# Shaping a Minibinder Against a DUF2711 Family Protein

The binder covers a surface made mostly of loops on its target, a DUF2711 family protein from *Solibacillus*. Aromatic and aliphatic side chains lie there among aspartates and glutamates, so the site is both hydrophobic and acidic.

Target sequence: MHYIWIEHIDPILSQIPDYYKSAALILHPFVEMPEHFIQYPTTEQQMQYGKPVRWETICQLCHFKRKEDVLLALLSDSDALLEPYARPDLVEQLHKYLPKNIFFPTSDETSPLLWPAFLKLLIKSNSKKLYWSSPIIQQSSVLPLDFVEPELFVNLPEQELLVSNETMSIVWLSRFDSFVTTYLSNTALNVPLLKSLALETIICDENTPLWFWVKKDTL

Starting binder, 64 residues: RESMFRIFRREFEHPDLDEEEFKRRLREKLEEFLRERYGDRYRDDNDDYFNYYFNFLYYFYYLR

Here is the predicted structure of the unmutated complex.
Amino acid sequence: MHYIWIEHIDPILSQIPDYYKSAALILHPFVEMPEHFIQYPTTEQQMQYGKPVRWETICQLCHFKRKEDVLLALLSDSDALLEPYARPDLVEQLHKYLPKNIFFPTSDETSPLLWPAFLKLLIKSNSKKLYWSSPIIQQSSVLPLDFVEPELFVNLPEQELLVSNETMSIVWLSRFDSFVTTYLSNTALNVPLLKSLALETIICDENTPLWFWVKKDTL
Amino acid sequence: RESMFRIFRREFEHPDLDEEEFKRRLREKLEEFLRERYGDRYRDDNDDYFNYYFNFLYYFYYLR
Repeated sequence: MHYIWIEHIDPILSQIPDYYKSAALILHPFVEMPEHFIQYPTTEQQMQYGKPVRWETICQLCHFKRKEDVLLALLSDSDALLEPYARPDLVEQLHKYLPKNIFFPTSDETSPLLWPAFLKLLIKSNSKKLYWSSPIIQQSSVLPLDFVEPELFVNLPEQELLVSNETMSIVWLSRFDSFVTTYLSNTALNVPLLKSLALETIICDENTPLWFWVKKDTL
Repeated sequence: RESMFRIFRREFEHPDLDEEEFKRRLREKLEEFLRERYGDRYRDDNDDYFNYYFNFLYYFYYLR
């Protein structure tokens, strides 16, 4: 079983094997449901009726200056942050301005709305097989891509998952309390491809941690 | 699903404990958490997963 460990605070590029040349954070979208939805939608409801909402749009709706503020609001709402880093003011803004039919992204696992795009990316990279690994249950498997549907990933029992092609040249990592999926590549990022799949990303540089609001001197 | 950091924050946010007692309580709480969240799917001999989270939570709440 192969896995890649990433801590939330240290720069991602300093934590991964040298084989990987680039990384990006794929933001888990907020989920817009039909207006009659007032309760958090099930995975099946999200896949059937949900529309992804970009964090950029959330910044406009909730009067946040940066996407870091969205992450801080989400983490603070879940009580994940210690004092003095918690931002209850941003939580208040999020609840005040967010439309009632727009729901929070998944915190731990990759959003069900992203898996179709991820599978398309693997196919477009000429991958033939999918590898997945769950460290919590110590299980992994290799599947032919033509047998894989997006519903497979929403039924996996794991909040933390590595998914890749057969050579692990393209890797997707979910981590608890992150609200993002980390994309790793053994080559430079194909930014046009990511954009063509409507993926909202933070391109990682030498200083970018999983919790991308953290700066070198913050903690 | 409840945030992992929230579950640990309330007990460990402001430790008044020496290091050995902090580690002992953290181990007990982490074992409880893994069993409650994952049930029988979590194996007691999964040392790599346990040690990763133990060391991270210890750093985050005790050492900083």

The binder's first helix lies against target Asp79, Phe176 and Asp177. Its second reaches target Asp108, Ile136 and Gln159, and its third runs from target Trp5 to Leu82. All structures here are computed rather than measured, as is every judgment of whether a mutation strengthens, weakens or preserves binding. Each mutant is made from, and compared with, the best design so far, called the template.

## 1. F5M/Y38H/R41Y

The F5M/Y38H/R41Y mutant is predicted to bind less strongly. In the template, binder Phe5 nestles among target His8, Ala80, Phe176 and Trp211, binder Tyr38 rests on target Ile136, and binder Arg41 pairs with target Glu158. The mutant yields no reliable model of the complex, and the loss cannot be assigned to any one mutation.

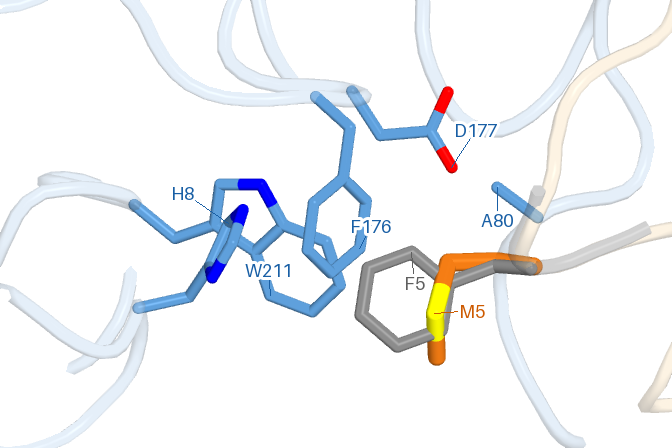
F5M, with the old side chain gray, the new one orange, and target His8, Ala80, Phe176, Asp177 and Trp211 blue. Here and below, any dashes link polar atoms that lie close in one sampled model; the text counts only contacts that most of the models share.

## 2. R37Q

The binder is changed by R37Q, and the predicted result is impaired binding. Arg37, in the binder's second helix, forms a salt bridge with target Asp108, whereas the shorter, neutral glutamine finds no lasting partner. Binder Arg1 also loses its hydrogen bond to target Gln159. The charge pair appears to be worth keeping.

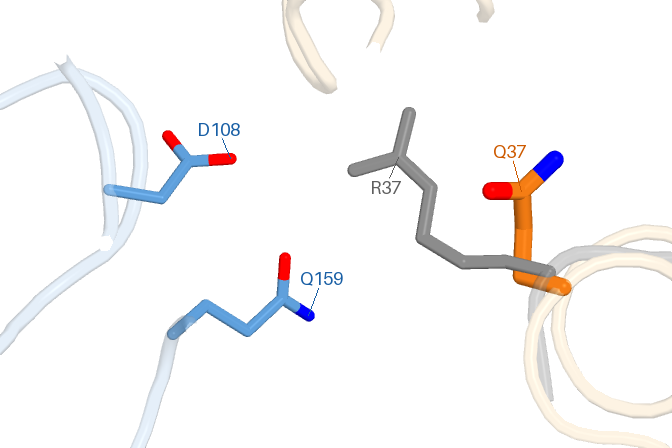
R37Q beside target Asp108 and Gln159.

## 3. M4R/F5H/R37N

Predicted binding after M4R/F5H/R37N is weaker. Binder Met4 and Phe5 both touch target Phe176 in the template, and their backbones hydrogen-bond to target Asp177. The mutant cannot be placed with confidence. Polar replacements may suit this patch poorly, but removing the binder's Arg37 salt bridge could also account for the loss.

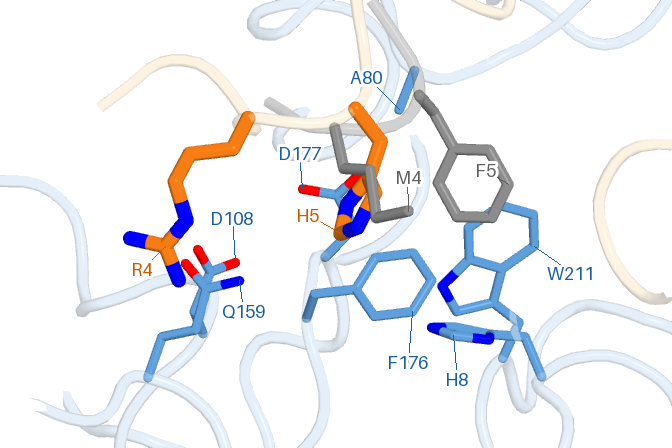
F5H and M4R laid onto the template's pose, near target His8, Phe176, Asp177 and Trp211.

## 4. S3N

The computed verdict on S3N is a large loss of binding. Ser3, just before the binder's first helix, sits against target Ser78 and hydrogen-bonds to target Asp177. Asparagine can also form hydrogen bonds, but its larger amide may not fit where a hydroxyl does. Without a dependable mutant structure, this remains an inference.

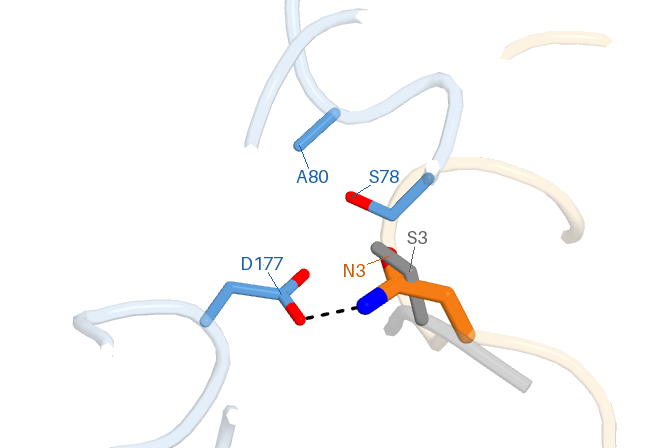
S3N with target Ser78, Ala80 and Asp177.

## 5. M4N

With M4N, binding is expected to decrease relative to the template. Binder Met4 lays a flexible, nonpolar side chain against target Phe176. The mutant's contacts are uncertain, but a short polar amide would plausibly cover that ring less well.

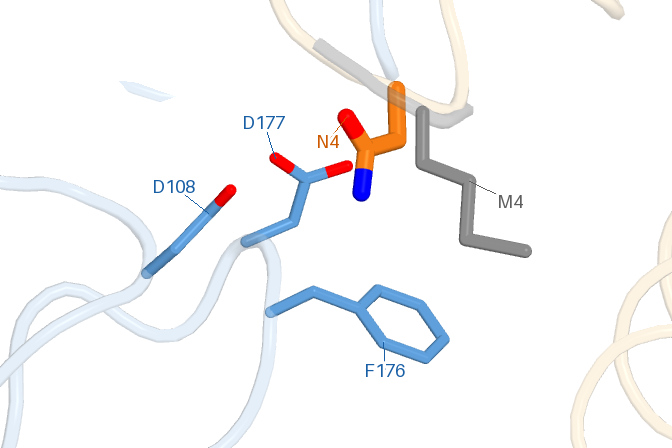
M4N near target Asp108, Phe176 and Asp177.

## 6. R6L

One would expect the R6L mutant to bind far more weakly than the template. Arg6, in the binder's first helix, lies along target Asp79 and forms a salt bridge with it. No trustworthy arrangement emerges for the mutant, but leucine cannot pair with a carboxylate, which may explain the loss.

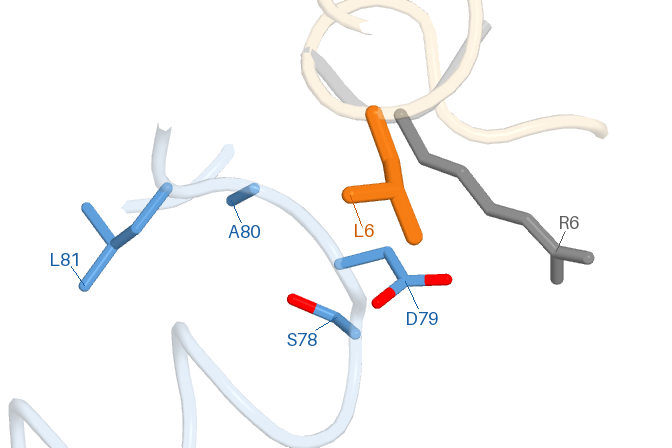
R6L laid onto the template's pose, with target Ser78, Asp79, Ala80 and Leu81.

## 7. Y61G

The Y61G mutant is predicted to bind about as strongly as the template. Tyr61, late in the binder's third helix, touches target Leu82, and glycine gives up that contact. Elsewhere, some hydrogen bonds disappear while salt bridges form, including one from binder Arg1 to target Glu109. Either the ring contributes little or these shifts compensate. The starting design remains the template.

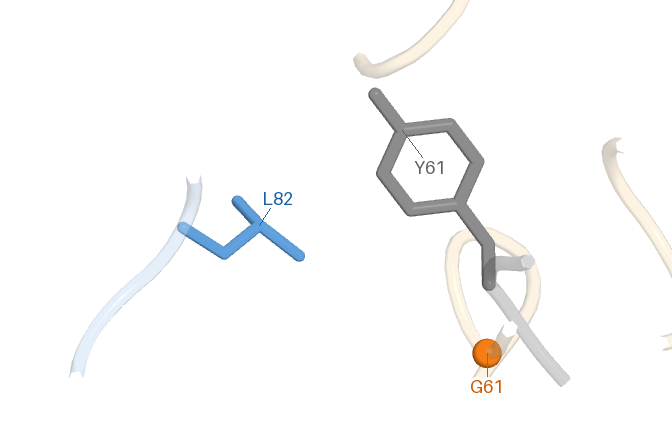
Y61G beside target Leu82.

## 8. S3A/Y52I/F56K

The binder is changed by S3A/Y52I/F56K, and severe impairment of binding is predicted. In the template's third helix, Tyr52 lies against target Trp5 and hydrogen-bonds to target Arg175 and the backbone of Ile6 and Glu7. Binder Phe56 covers target Glu7, His8 and Phe176. Both rings vanish along with the binder's Ser3 hydroxyl, so their contributions cannot be separated, and the new contacts are unresolved.

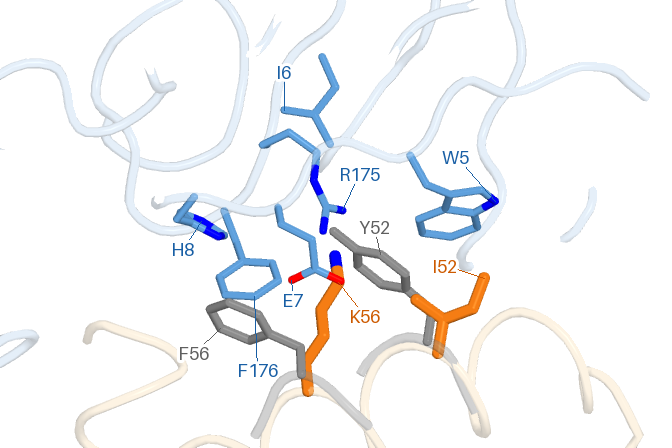
Y52I and F56K among target Trp5, Ile6, Glu7, His8, Arg175 and Phe176.

## 9. Y38F

Modelled binding after Y38F is stronger. Tyr38, in the binder's second helix, contacts target Ile136 and hydrogen-bonds to target Gln159. Phenylalanine loses that bond but still touches both residues, and it also reaches target Phe176. A wholly nonpolar ring seems better suited to these hydrophobic neighbours. Y38F enters the template.

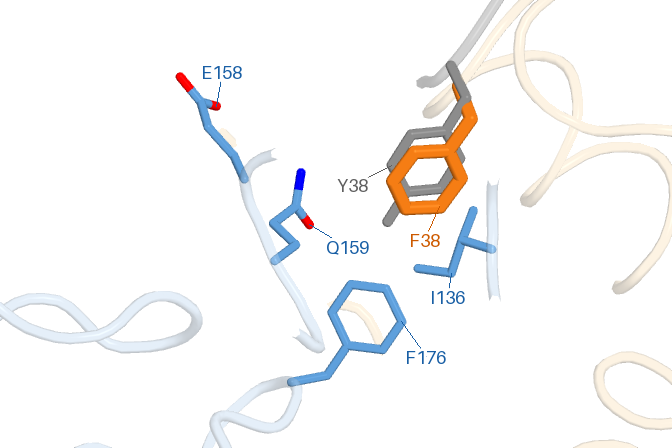
Y38F with target Ile136, Glu158, Gln159 and Phe176.

## 10. R9L

The prediction for R9L is a loss of binding. In the current template, Arg9 reaches from the first helix to hydrogen-bond with the backbone of target Asp79 and Leu81. Leucine leans on target Asp79 and Leu82 but cannot make those bonds, and binder Phe5 loses its backbone bond to target Asp177. The added packing apparently fails to compensate, and the template keeps arginine.

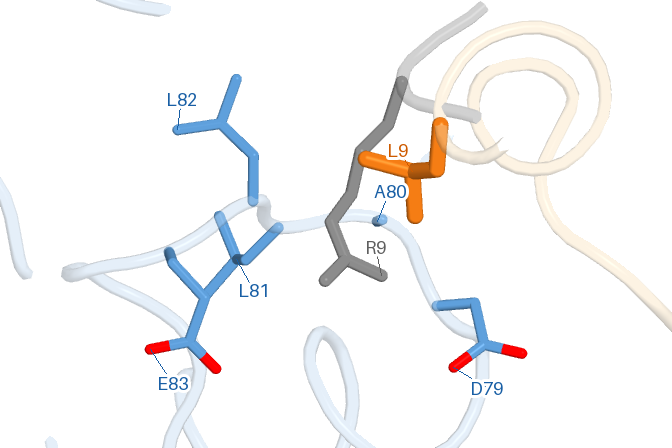
R9L beside the target stretch from Asp79 to Glu83.

## 11. R9K

With R9K, binding is expected to increase relative to the template. Lysine preserves the hydrogen bonds to the backbone of target Asp79 and Leu81, settles against Asp79 and Leu82, and adds a salt bridge to Asp79. Combining packing with polar bonds may be what outweighs the contacts lost elsewhere, such as that of binder Phe60 with target Leu82. R9K joins Y38F in the template.

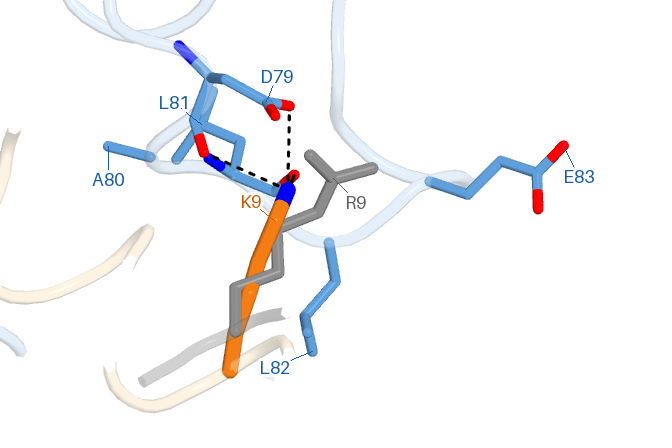
R9K with target Asp79, Ala80, Leu81, Leu82 and Glu83.

## 12. K9R/Y53K/F60Y

One would expect the K9R/Y53K/F60Y mutant to bind far more tightly than the template. Binder Arg9 retains the backbone hydrogen bonds but lacks lysine's salt bridge. In the binder's third helix, Tyr53 touches target Phe176 and hydrogen-bonds to target Gln159 and Glu160, whereas its replacement, Lys53, forms salt bridges with target Glu7 and Glu160. Binder Tyr60 keeps phenylalanine's contact with target Ile9 and adds target Leu82. Meanwhile, target Phe176 gains contact with binder Phe33 and Phe38 and loses it with binder Phe5.

A positive charge between acidic side chains is an attractive explanation, but no mutant isolates it, and the result does not show that returning to arginine helps. All three mutations are carried forward.

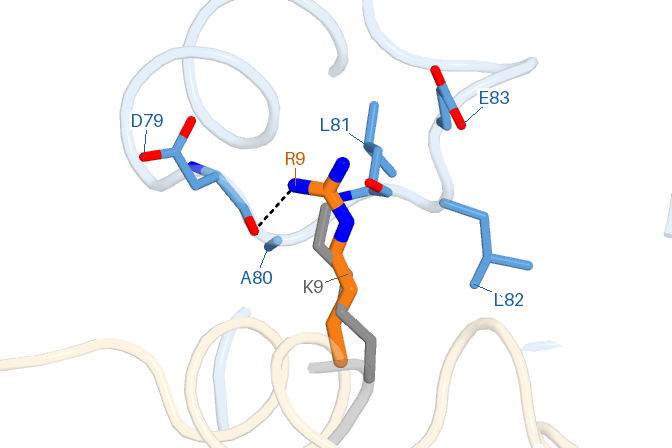
K9R alongside target residues Asp79 through Glu83.

## 13. Y42F

The Y42F mutant is predicted to bind about as strongly as the template. Tyr42, in the loop after the binder's second helix, only grazes target Ile136. Phenylalanine makes fuller contact, apparently too little to matter. The template keeps tyrosine.

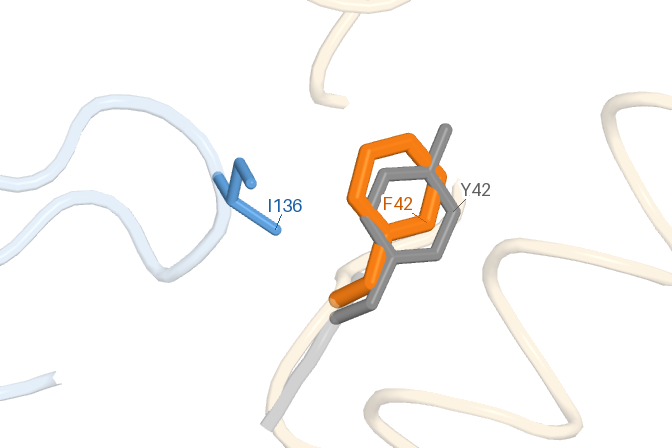
Y42F next to target Ile136.

## 14. R9V/F33L/R37K

The binder is changed by R9V/F33L/R37K, and the expected consequence is greatly impaired binding. Valine cannot reproduce binder Arg9's hydrogen bonds, leucine removes binder Phe33's ring from target Phe176, and lysine may not reach target Asp108 as binder Arg37 does. Any of these could contribute, and the mutant's placement is too uncertain to say more.

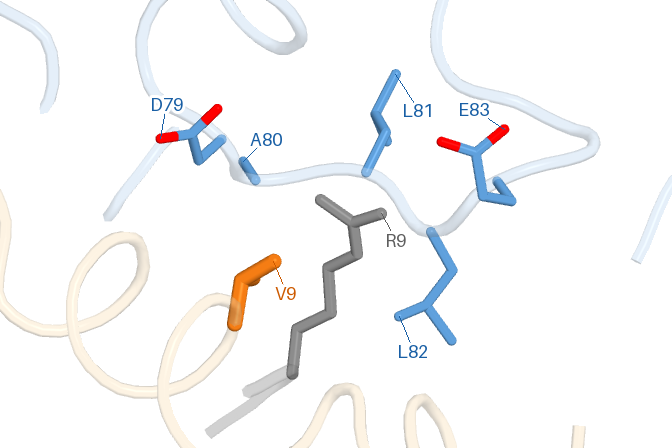
R9V facing target residues Asp79 through Glu83.

## 15. R37L/R41D/Y42E

Computed binding after R37L/R41D/Y42E is much weaker. In the template, Arg37 pairs with target Asp108, while binder Arg41 rests on target Ile137 and binder Tyr42 brushes target Ile136. The mutations remove positive charges and introduce negative ones near an acidic surface. Repulsion is plausible, although there is no reliable structure to confirm it. The template is unchanged.

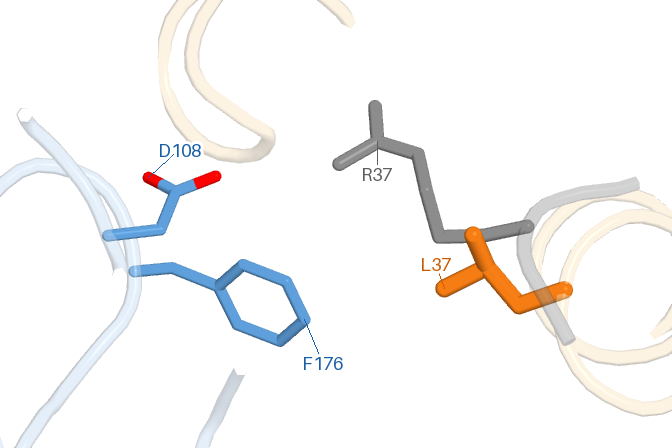
R37L laid onto the template's pose, near target Asp108 and Phe176.

## The resulting design and what the target wants

The best design carries Y38F/Y53K/F60Y, with position 9 back at its original arginine, and is predicted to bind far more strongly than the starting binder.

Final sequence: RESMFRIFRREFEHPDLDEEEFKRRLREKLEEFLRERFGDRYRDDNDDYFNYKFNFLYYYYYLR

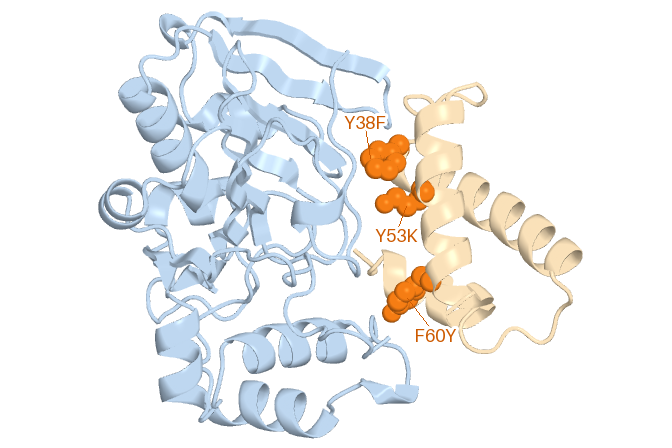
The whole final complex, with the target pale blue, the binder pale orange, and the side chains changed by Y38F/Y53K/F60Y as orange spheres.

The predictions favor positive side chains opposite the target's acids: binder Arg6 at target Asp79, binder Arg37 at target Asp108 and, on the evidence of a combined mutant, binder Lys53 between target Glu7 and Glu160. Binder position 9 suits a long, positive hydrogen-bond donor, with lysine ahead of arginine when compared alone.

They also favor nonpolar cover for target Phe176 and Ile136, supplied by binder Met4 and Phe38, and a small serine at binder position 3. The binder's aromatic residues at 5, 33, 49, 52, 56 and 60 provide much of the remaining modelled packing, although none is tested singly. Binder positions 42 and 61 tolerate the replacements tried.

The changes to avoid, by these predictions, are neutral residues at binder positions 6, 9 or 37, a polar replacement for Met4, a bulkier one for Ser3 and, less certainly, acidic residues at 41 and 42.